Engineer: The target is a carrier domain-containing protein from Leptospira.
Target sequence: MEDKVKQIMAKVFAVDISQITEAIAPGKLKAWDSIRHMKMILALEEEFGIEFEPEEIGQMLNLKLVLNILSEKV
Starting binder, a nanobody: EVQLVESGGGLVQPGGSLRLSCTASGMKYRINNMGWYRQAPGNQRELAATINVLGNINYADSVKGRFTISRDKNTVYLQMNSLKPEDTAVYYCHLSAFRLLDDLESYWGQGTQVTVSS

Structure prediction before any mutation:
Amino acid sequence: MEDKVKQIMAKVFAVDISQITEAIAPGKLKAWDSIRHMKMILALEEEFGIEFEPEEIGQMLNLKLVLNILSEKV
Amino acid sequence: EVQLVESGGGLVQPGGSLRLSCTASGMKYRINNMGWYRQAPGNQRELAATINVLGNINYADSVKGRFTISRDKNTVYLQMNSLKPEDTAVYYCHLSAFRLLDDLESYWGQGTQVTVSS
């Protein structure tokens, strides 16, 4: 799961996968703006066959939170 | 179809307060940005306040410190304090949302009249 999530994030943010670390977040990774955030959400939903709730979408603000929230829905 | 239900407008005295609300229904939960624009007679529609999915807020300079925007799920609120006659306008709820990847669309409410007059 984690490797696929990192692949998706790297593609959406247009960065090398090595940059997808526990340290990235909106405001720290410049590419992580609101538009790309929503593109990441849509890509994760398609890959894992799930739908995030509005409150979950706004909380997925780092790799750990993305993985934790995703793991509760798969 | 996206539907926007607006409420909270009206007539108030200068220095008064109003609270606008707007609830989005029938939409996917892929909202990027929500807020209000306003239009006074004879003027262009202008941004008043918006809040995006990351919690970033944008206010027009003319309302900073007097208006407060907040969001709860698919409902956005605009608390308008210290109202002035120049705030008189129709306030339109607006949202932008992704329907598909790379397909950002705008949706508008019917508008709510706010009148500030003594």
């Amino acid at each position: 799961m984690e490797d696929k999530v990192k692949q998706i994030m790297a593609k959406v943010f247009a960065v090398d996968i090595s940059q997808i670390t526990e340290a990235i977040a909106p405001g720290k990774l410049k590419a992580w703006d609101s538009i790309r955030h929503m593109k990441m959400i849509l890509a994760l939903e398609e890959e894992f066959g799930i739908e995030f709730e509005p409150e979950e979408i706004g909380q997925m603000l780092n790799l750990k939170l993305v993985l934790n929230i995703l793991s509760e829905k798969v | 179809e996206v539907q926007l239900v607006e409420s909270g407008g009206g007539l108030v005295q200068p220095g008064g307060s109003l609270r606008l609300s707007c609830t989005a229904s029938g939409m996917k939960y892929r909202i990027n940005n929500m807020g209000w624009y306003r239009q006074a007679p004879g003027n262009q529609r202008e941004l008043a306040a918006t809040i995006n999915v990351l919690g970033n807020i944008n206010y027009a300079d003319s309302v900073k410190g007097r208006f407060t925007i907040s969001r709860d799920k698919n409902t956005v609120y605009l608390q308008m304090n210290s109202l002035k006659p120049e705030d008189t306008a129709v306030y339109y709820c607006h949202l932008s949302a992704f329907r598909l990847l790379d397909d950002l669309e705008s949706y508008w409410g019917q508008g709510t009249q706010v009148t500030v007059s003594s």
No measured affinities support anything said here: the structures and the binding outcomes are all computed predictions.

Engineer: The first candidate carries Tyr29→Val/Val53→Tyr, numbering straight along the chain. Is the pair favourable or unfavourable for binding?

Analyst: Unfavourable, by prediction, so the start remains the incumbent. Tyr29, in CDR1, only grazes the target's Pro54. Val53, in CDR2, packs against target Ser34, His37 and Met38. The variant's modelled pose is too uncertain to show what replaces those contacts. Tyrosine may be too bulky for valine's place, but the two replacements came together, so neither can be blamed alone.

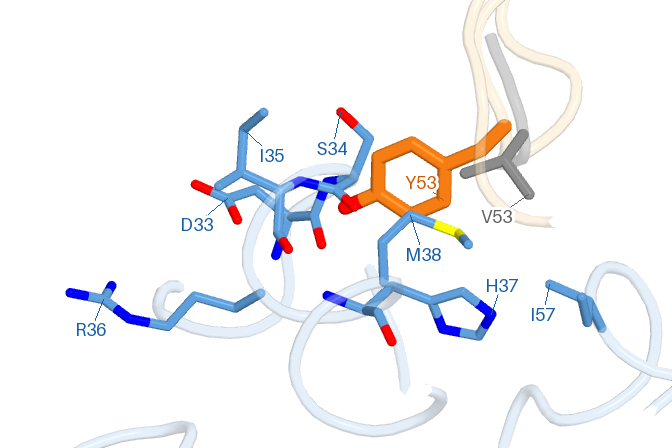
Val53→Tyr laid onto the earlier design's pose, with the old side chain gray, the new one orange and target residues including Ser34, His37 and Met38 blue. These views use one predicted model apiece and draw its polar contacts as dashes; the discussion ignores those that don't recur across predictions.

Engineer: For binding to the target, is the Phe98→Glu variant an upgrade or a downgrade?

Analyst: A predicted downgrade; the start stays. Phe98 sits in CDR3 and packs on the target's Met38, Lys39 and Leu42. Glutamate's new contacts can't be read reliably. The likely reason is that a charged side chain is a poor substitute for an aromatic ring against Met38 and Leu42, even with Lys39 nearby.

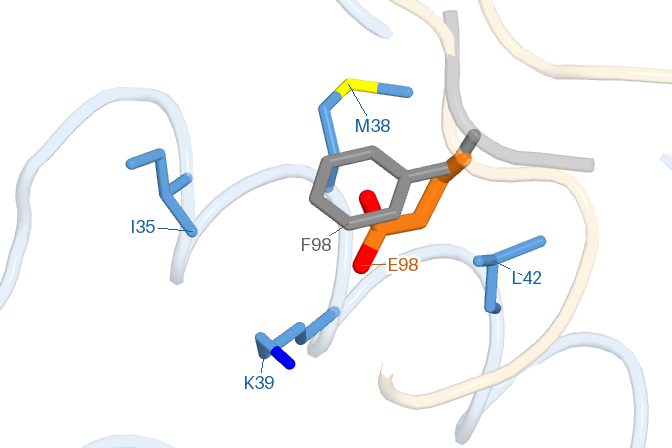
Phe98→Glu, shown with target residues Ile35, Met38, Lys39 and Leu42.

Engineer: In what direction, if any, would Ile31→Trp move binding?

Analyst: Downward, the predictions say, and the incumbent is unchanged. Ile31 is a CDR1 residue that makes only slight contact with target Met38. The model gives no dependable placement for the tryptophan. My inference is that this spot has little use for so large a side chain.

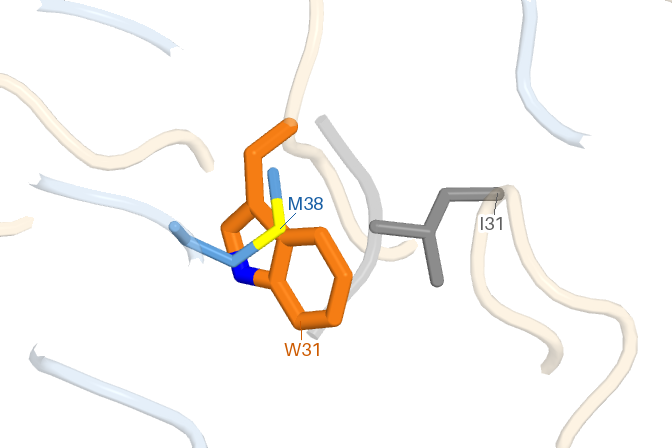
Ile31→Trp, shown with target residue Met38.

Engineer: Relative to the incumbent, is the Leu101→Trp variant a tighter or a looser binder?

Analyst: Neither; its predicted affinity is about the same, and the start is kept. Leu101, in CDR3, packs on the target's Leu42. Tryptophan is also hydrophobic, which may be why little changes, but its own contacts are too uncertain to confirm that.

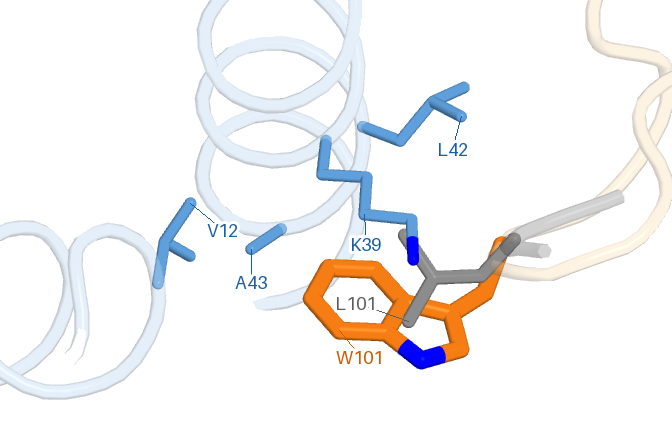
Leu101→Trp, shown with target residues Val12, Lys39, Leu42 and Ala43.

Engineer: Back at position 31: after Ile31→Tyr, does binding to the target go down?

Analyst: Yes, it is predicted to go down, so the start stays in place. The isoleucine had only its light touch on Met38 to lose, and the tyrosine's pose is unreliable. As with tryptophan here, a larger aromatic side chain appears unwelcome.

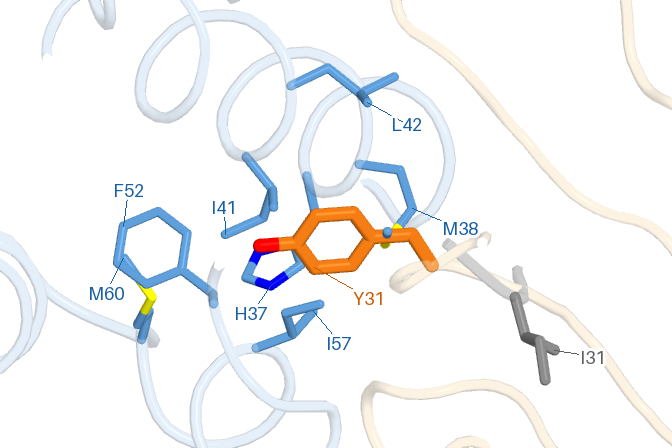
Ile31→Tyr laid onto the earlier design's pose, with target residues including Met38, Leu42 and Ile57.

Engineer: Is Leu100→Asn favourable or unfavourable for binding?

Analyst: Favourable, by prediction, and this candidate becomes the incumbent. Residue 100 is in CDR3, and both leucine and asparagine merely brush target Leu42. The contacts therefore don't explain the gain. One possibility is that a polar side chain is more at ease than leucine where so little of it is covered by the target.

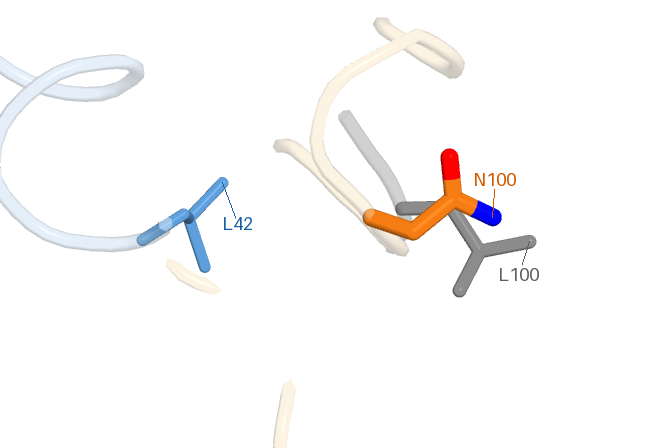
Leu100→Asn, shown with target residue Leu42.

Engineer: With Asn100 now in place, is Val53→Phe/Leu54→Val/Asn100→Gln/Leu104→Asn an upgrade or a downgrade?

Analyst: A large predicted downgrade; the incumbent holds. Two CDR2 residues with real contacts change: Val53, on target Ser34, His37 and Met38, and Leu54, on Pro26, Asp33, Ser34 and His37. In CDR3, Asn100 and Leu104 only skim Leu42 and Ile35. The new contacts are unclear. Disturbing the CDR2 pair may matter most, but four replacements at once can't settle that.

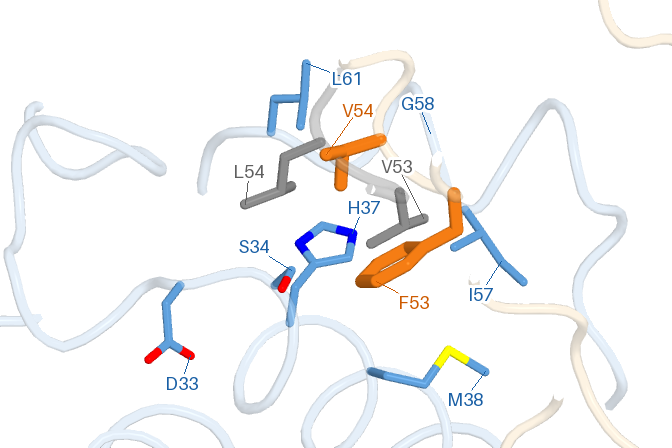
Val53→Phe and Leu54→Val, shown with target residues including Asp33, Ser34, His37 and Met38.

Engineer: In what direction would Arg30→Lys/Val53→Ile/Phe98→Tyr/Leu101→Ser move binding?

Analyst: Downward, as predicted, with no change of incumbent. In CDR1, Arg30 packs on target Met38, Leu42 and Ile57, forms a salt bridge with Glu45 and hydrogen-bonds to the backbone of Phe52. Val53 keeps its Ser34, His37 and Met38 contacts. Phe98 covers Ile35, Met38, Lys39 and Leu42, while Leu101 covers Lys39, Leu42 and Ala43. What the new side chains do is uncertain. Serine and tyrosine are more polar than the residues they replace, which may hurt, but the loss can't be assigned to any one change.

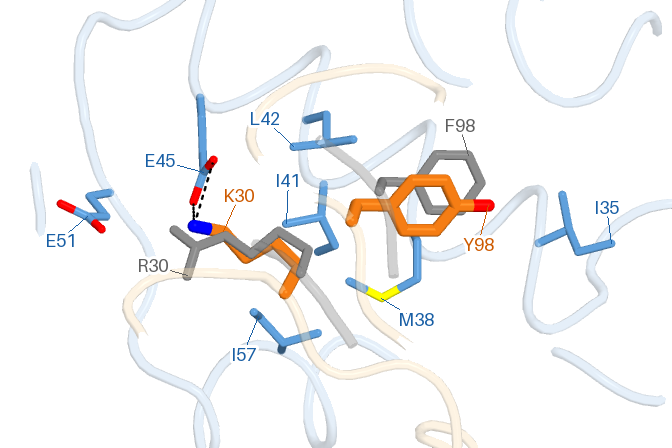
Arg30→Lys and Phe98→Tyr, shown with target residues including Met38, Leu42, Glu45 and Ile57.

Engineer: Is Arg30→Leu/Phe98→Val/Leu101→Lys/Leu104→Gly a tighter or a looser binder than the incumbent?

Analyst: Looser, according to the predictions, so it is set aside. Leu30 packs on target Met38, Ile41 and Leu42 but gives up arginine's salt bridge to Glu45 and its hydrogen bond to the Phe52 backbone. Val98 retains Met38 and Leu42 but loses Ile35 and Lys39. Lys101 has only a faint contact with Lys39, a residue of like charge, and Gly104 loses leucine's slight touch on Ile35. The set plausibly fails through lost contact overall; no single culprit is isolated.

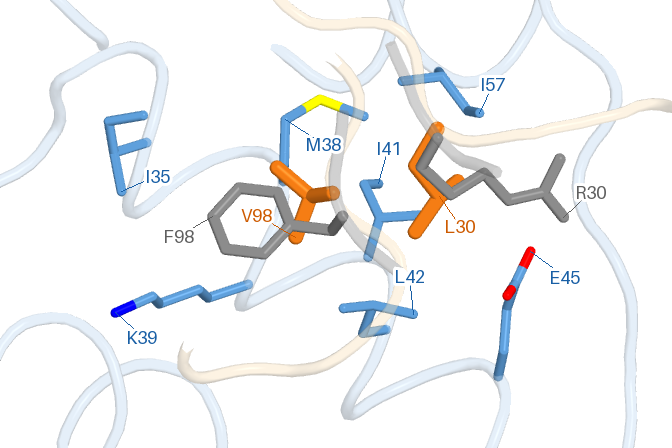
Arg30→Leu and Phe98→Val, shown with target residues including Met38, Lys39, Leu42 and Glu45.

Engineer: After Asn32→Val/Asn52→Asp, does binding to the target go down?

Analyst: No, it is predicted to go up, and the pair becomes the new incumbent. Asn32, in CDR1, packs on target Ser34 and hydrogen-bonds to it. Val32 gives up that bond but packs on Ile35 and Met38 as well as Ser34. In CDR2, Asp52 packs on Ser34 just as Asn52 did, while Leu101 loses its packing on Lys39. Valine's hydrophobic match to Ile35 and Met38 is a reasonable explanation, though the two replacements were not separated.

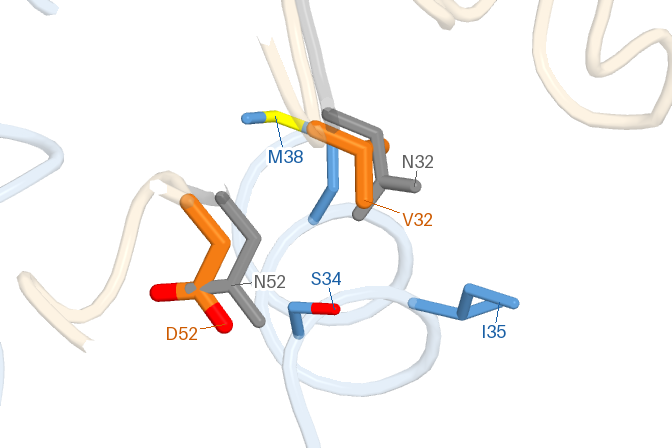
Asn32→Val and Asn52→Asp, shown with target residues Ser34, Ile35 and Met38.

Engineer: Is Arg30→Tyr favourable or unfavourable?

Analyst: Neither; it looks neutral in the predictions, and Arg30 stays. Arginine packs on target Met38 and Leu42 and has a salt bridge with Glu45. Tyrosine keeps both packing contacts, adds packing on Glu45 and exchanges the salt bridge for a hydrogen bond to the same residue. Those changes may roughly balance.

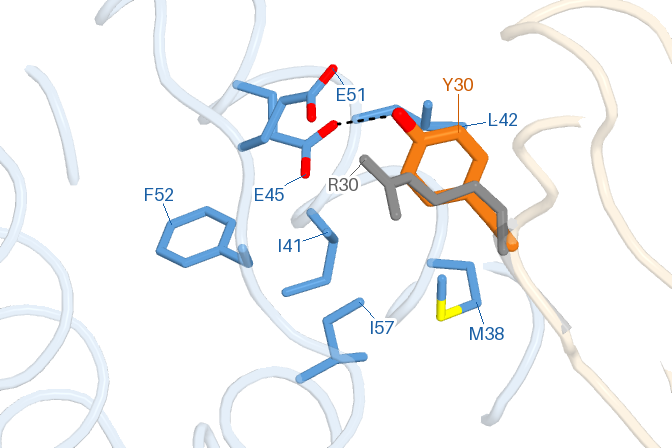
Arg30→Tyr, shown with target residues including Met38, Leu42 and Glu45.

Engineer: Is Phe98→Val/Asn100→Asp/Leu101→Glu/Leu104→Gly an upgrade or a downgrade?

Analyst: A predicted downgrade, and the incumbent stands. Phe98 packs on target Ile35, Met38, Lys39 and Leu42; Val98 keeps only Met38. Asp100 brushes Leu42 as asparagine did. Glu101 swaps leucine's packing on Leu42 for a weak touch on Lys39, and Gly104 loses Leu104's packing on Ile35. Less hydrophobic cover is the likely theme, with the blame shared among the four.

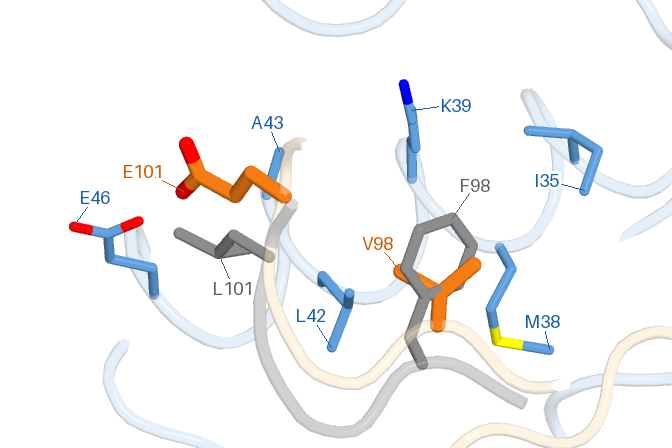
Phe98→Val and Leu101→Glu, shown with target residues including Ile35, Met38, Lys39 and Leu42.

Engineer: In what direction, if any, would Asp103→Leu move binding?

Analyst: In no clear direction; predicted binding stays about level, and Asp103 is retained. This CDR3 position has no steady contact with the target before or after the replacement, which fits the flat result.

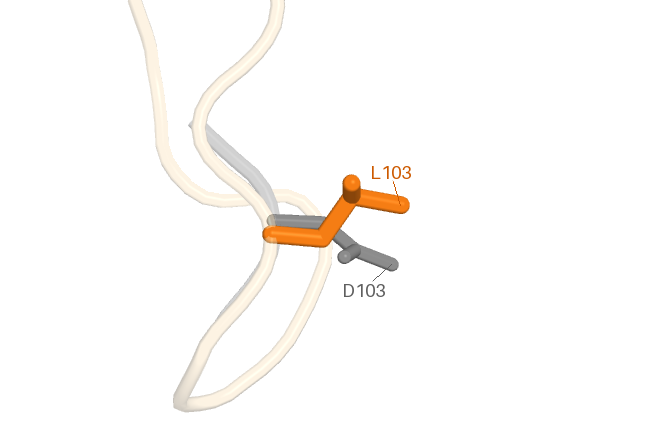
Asp103→Leu, with no target residue close enough to be drawn.

Engineer: Is Arg30→Asn/Asp52→Tyr a tighter or a looser binder than the incumbent?

Analyst: Neither; the two are predicted to be about equal, so the incumbent remains. Asn30 only grazes target Met38 and Leu42 and loses the salt bridge with Glu45. Tyr52 still packs on Ser34. Elsewhere, Leu54's backbone gains a hydrogen bond to Ser34 and Leu101 gains packing on Ala43, while Val53 loses His37. The gains may offset the losses, but the separate effects are unknown.

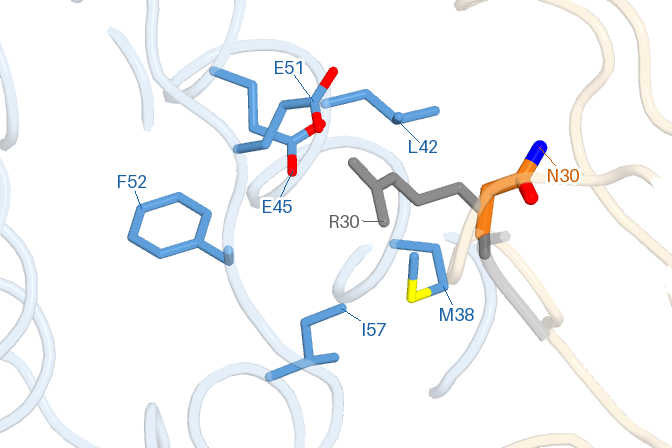
Arg30→Asn, shown with target residues including Met38, Leu42 and Glu45.

Engineer: After Val53→Phe/Leu54→Ile/Asn100→Gly/Leu101→Ile, does binding go down?

Analyst: Yes, and by a large margin in the predictions; the incumbent is kept. Phe53 abandons target Ser34, His37 and Met38 for faint contacts with Pro54, Ile57 and Gly58. Ile54 keeps leucine's contacts with Pro26, Asp33, Ser34 and His37 and adds Leu61. Gly100 still brushes Leu42. Ile101 has only light contacts with Lys39, Leu42 and Glu46, though neighbouring Asp102 gains a salt bridge with Lys39. The clearest loss is at position 53, perhaps because phenylalanine is too large there, but the combination doesn't prove it.

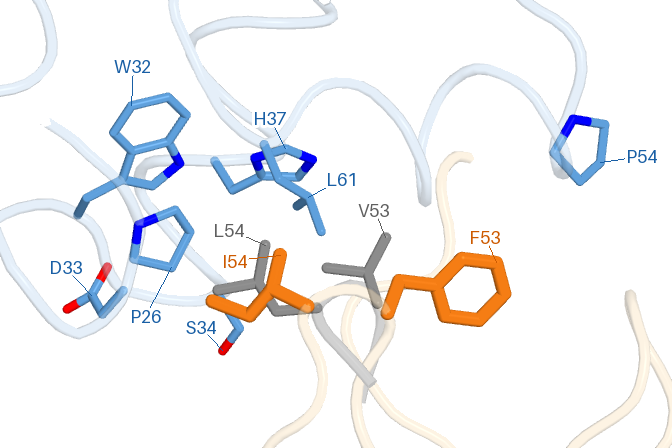
Val53→Phe and Leu54→Ile, shown with target residues including Pro26, Ser34, His37 and Leu61.

Engineer: Taken alone, is Leu101→Ile favourable or unfavourable?

Analyst: Favourable, by prediction, and it becomes the incumbent. Leu101 packs on target Leu42; Ile101 packs on Lys39, Leu42 and Ala43. The side chain is equally hydrophobic in character but differently branched, and the broader contact plausibly helps. This also suggests that the previous candidate's large loss came from its other replacements or from their combination.

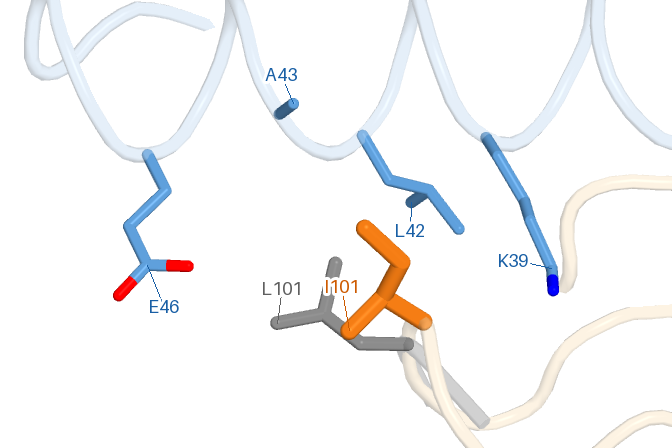
Leu101→Ile, shown with target residues Lys39, Leu42, Ala43 and Glu46.

Engineer: Is Asp52→Met/Val53→Ile an upgrade or a downgrade?

Analyst: A predicted downgrade, leaving the incumbent in place. Met52 still packs on target Ser34, but Ile53 keeps only Ser34 and loses His37 and Met38. Leu54's backbone gains a hydrogen bond to Ser34, while Leu104 loses its packing on Ile35. The contacts lost around position 53 offer a plausible reason, though the pair was not split.

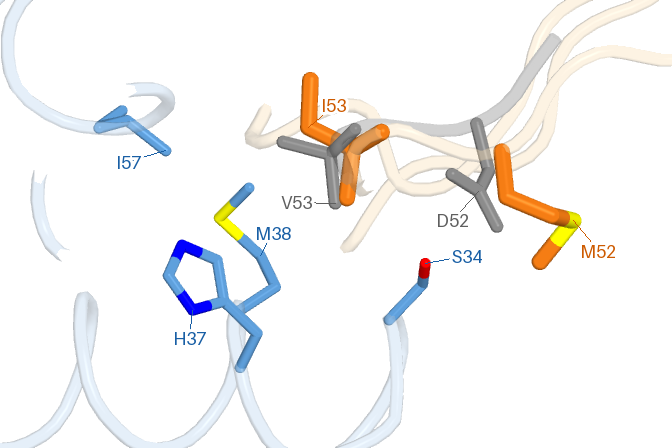
Val53→Ile and Asp52→Met, shown with target residues Ser34, His37, Met38 and Ile57.

Engineer: In what direction would Arg30→Tyr/Ser96→Leu/Asp103→Leu/Glu105→Val move binding?

Analyst: Upward, the predictions say, and this set becomes the incumbent. Tyr30 replaces arginine's salt bridge to target Glu45 with a hydrogen bond and packs on Met38, Leu42 and Glu45. The other three positions, all in CDR3, have no steady target contact before or after. Ile101 loses Lys39 and Leu104 loses Ile35. Arg30→Tyr and Asp103→Leu each looked neutral alone in an earlier incumbent, so the contacts don't fully explain the gain.

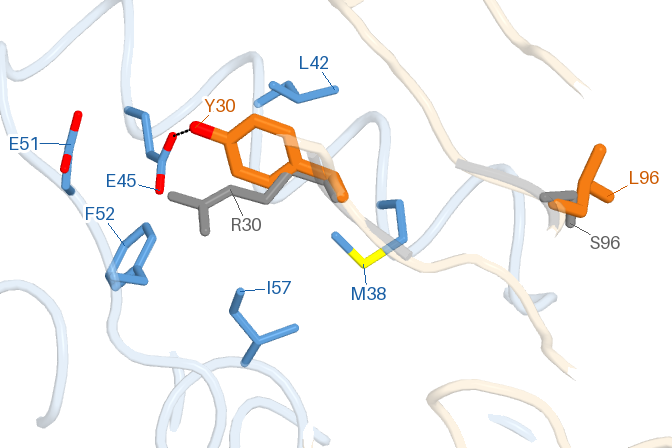
Arg30→Tyr and Ser96→Leu, shown with target residues including Met38, Leu42 and Glu45.

Engineer: Is the Leu54→Trp variant a tighter or a looser binder than the incumbent?

Analyst: Looser, by prediction, so Leu54 stays. Tryptophan keeps leucine's contacts with target Pro26, Asp33, Ser34 and His37, and adds Trp32 and Gly58. Leu104 regains Ile35, but Asp52 loses Ser34. More contacts do not bring a better prediction here; the extra bulk may fit poorly.

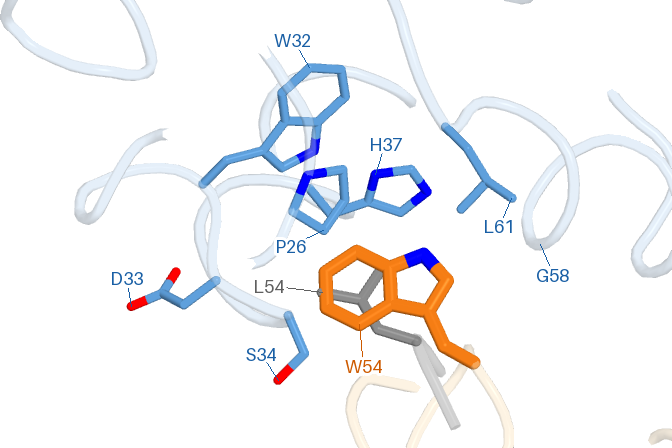
Leu54→Trp, shown with target residues including Pro26, Trp32, Ser34 and His37.

Engineer: Which design leads at the end?

Analyst: The one carrying Asn32→Val, Asn52→Asp, Leu100→Asn, Leu101→Ile, Arg30→Tyr, Ser96→Leu, Asp103→Leu and Glu105→Val. It is predicted to bind far better than the start.
Final binder: EVQLVESGGGLVQPGGSLRLSCTASGMKYYIVNMGWYRQAPGNQRELAATIDVLGNINYADSVKGRFTISRDKNTVYLQMNSLKPEDTAVYYCHLLAFRNIDLLVSYWGQGTQVTVSS

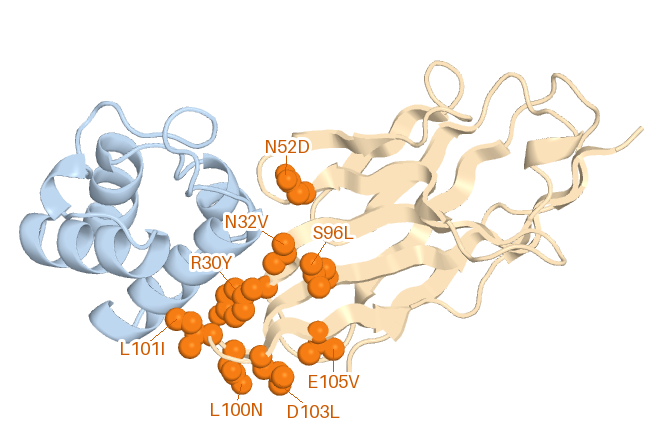
The whole final complex, with the target pale blue, the binder pale orange and the side chains that differ from the start as orange spheres.

Engineer: So what does this target want from a binder?

Analyst: The predictions favor a hydrophobic centre with polar contacts at its edge. Phe98 covers target Ile35, Met38, Lys39 and Leu42. Glutamate alone is worse there, and valine or tyrosine appears only in losing combinations, so keep the phenylalanine. Beside it, position 101 favors isoleucine; tryptophan matches leucine, while serine, lysine and glutamate occur only in losing sets. Val32 suits Ser34, Ile35 and Met38, though it was tested only alongside Asn52→Asp.

In CDR2, keep Val53 and Leu54. Every larger side chain tried at 53 came in a losing combination, and at 54 tryptophan loses on its own. Avoid large aromatics at position 31 as well.

At the edge, Tyr30 can hydrogen-bond to Glu45, and Lys28, never changed, forms a salt bridge with Glu51. Position 30 is fairly tolerant, since arginine and tyrosine score alike when swapped alone. Position 100 favors asparagine over leucine, for reasons the contacts leave open. The gain that arrived with the changes at 96, 103 and 105 belongs to the set, not to any one of them.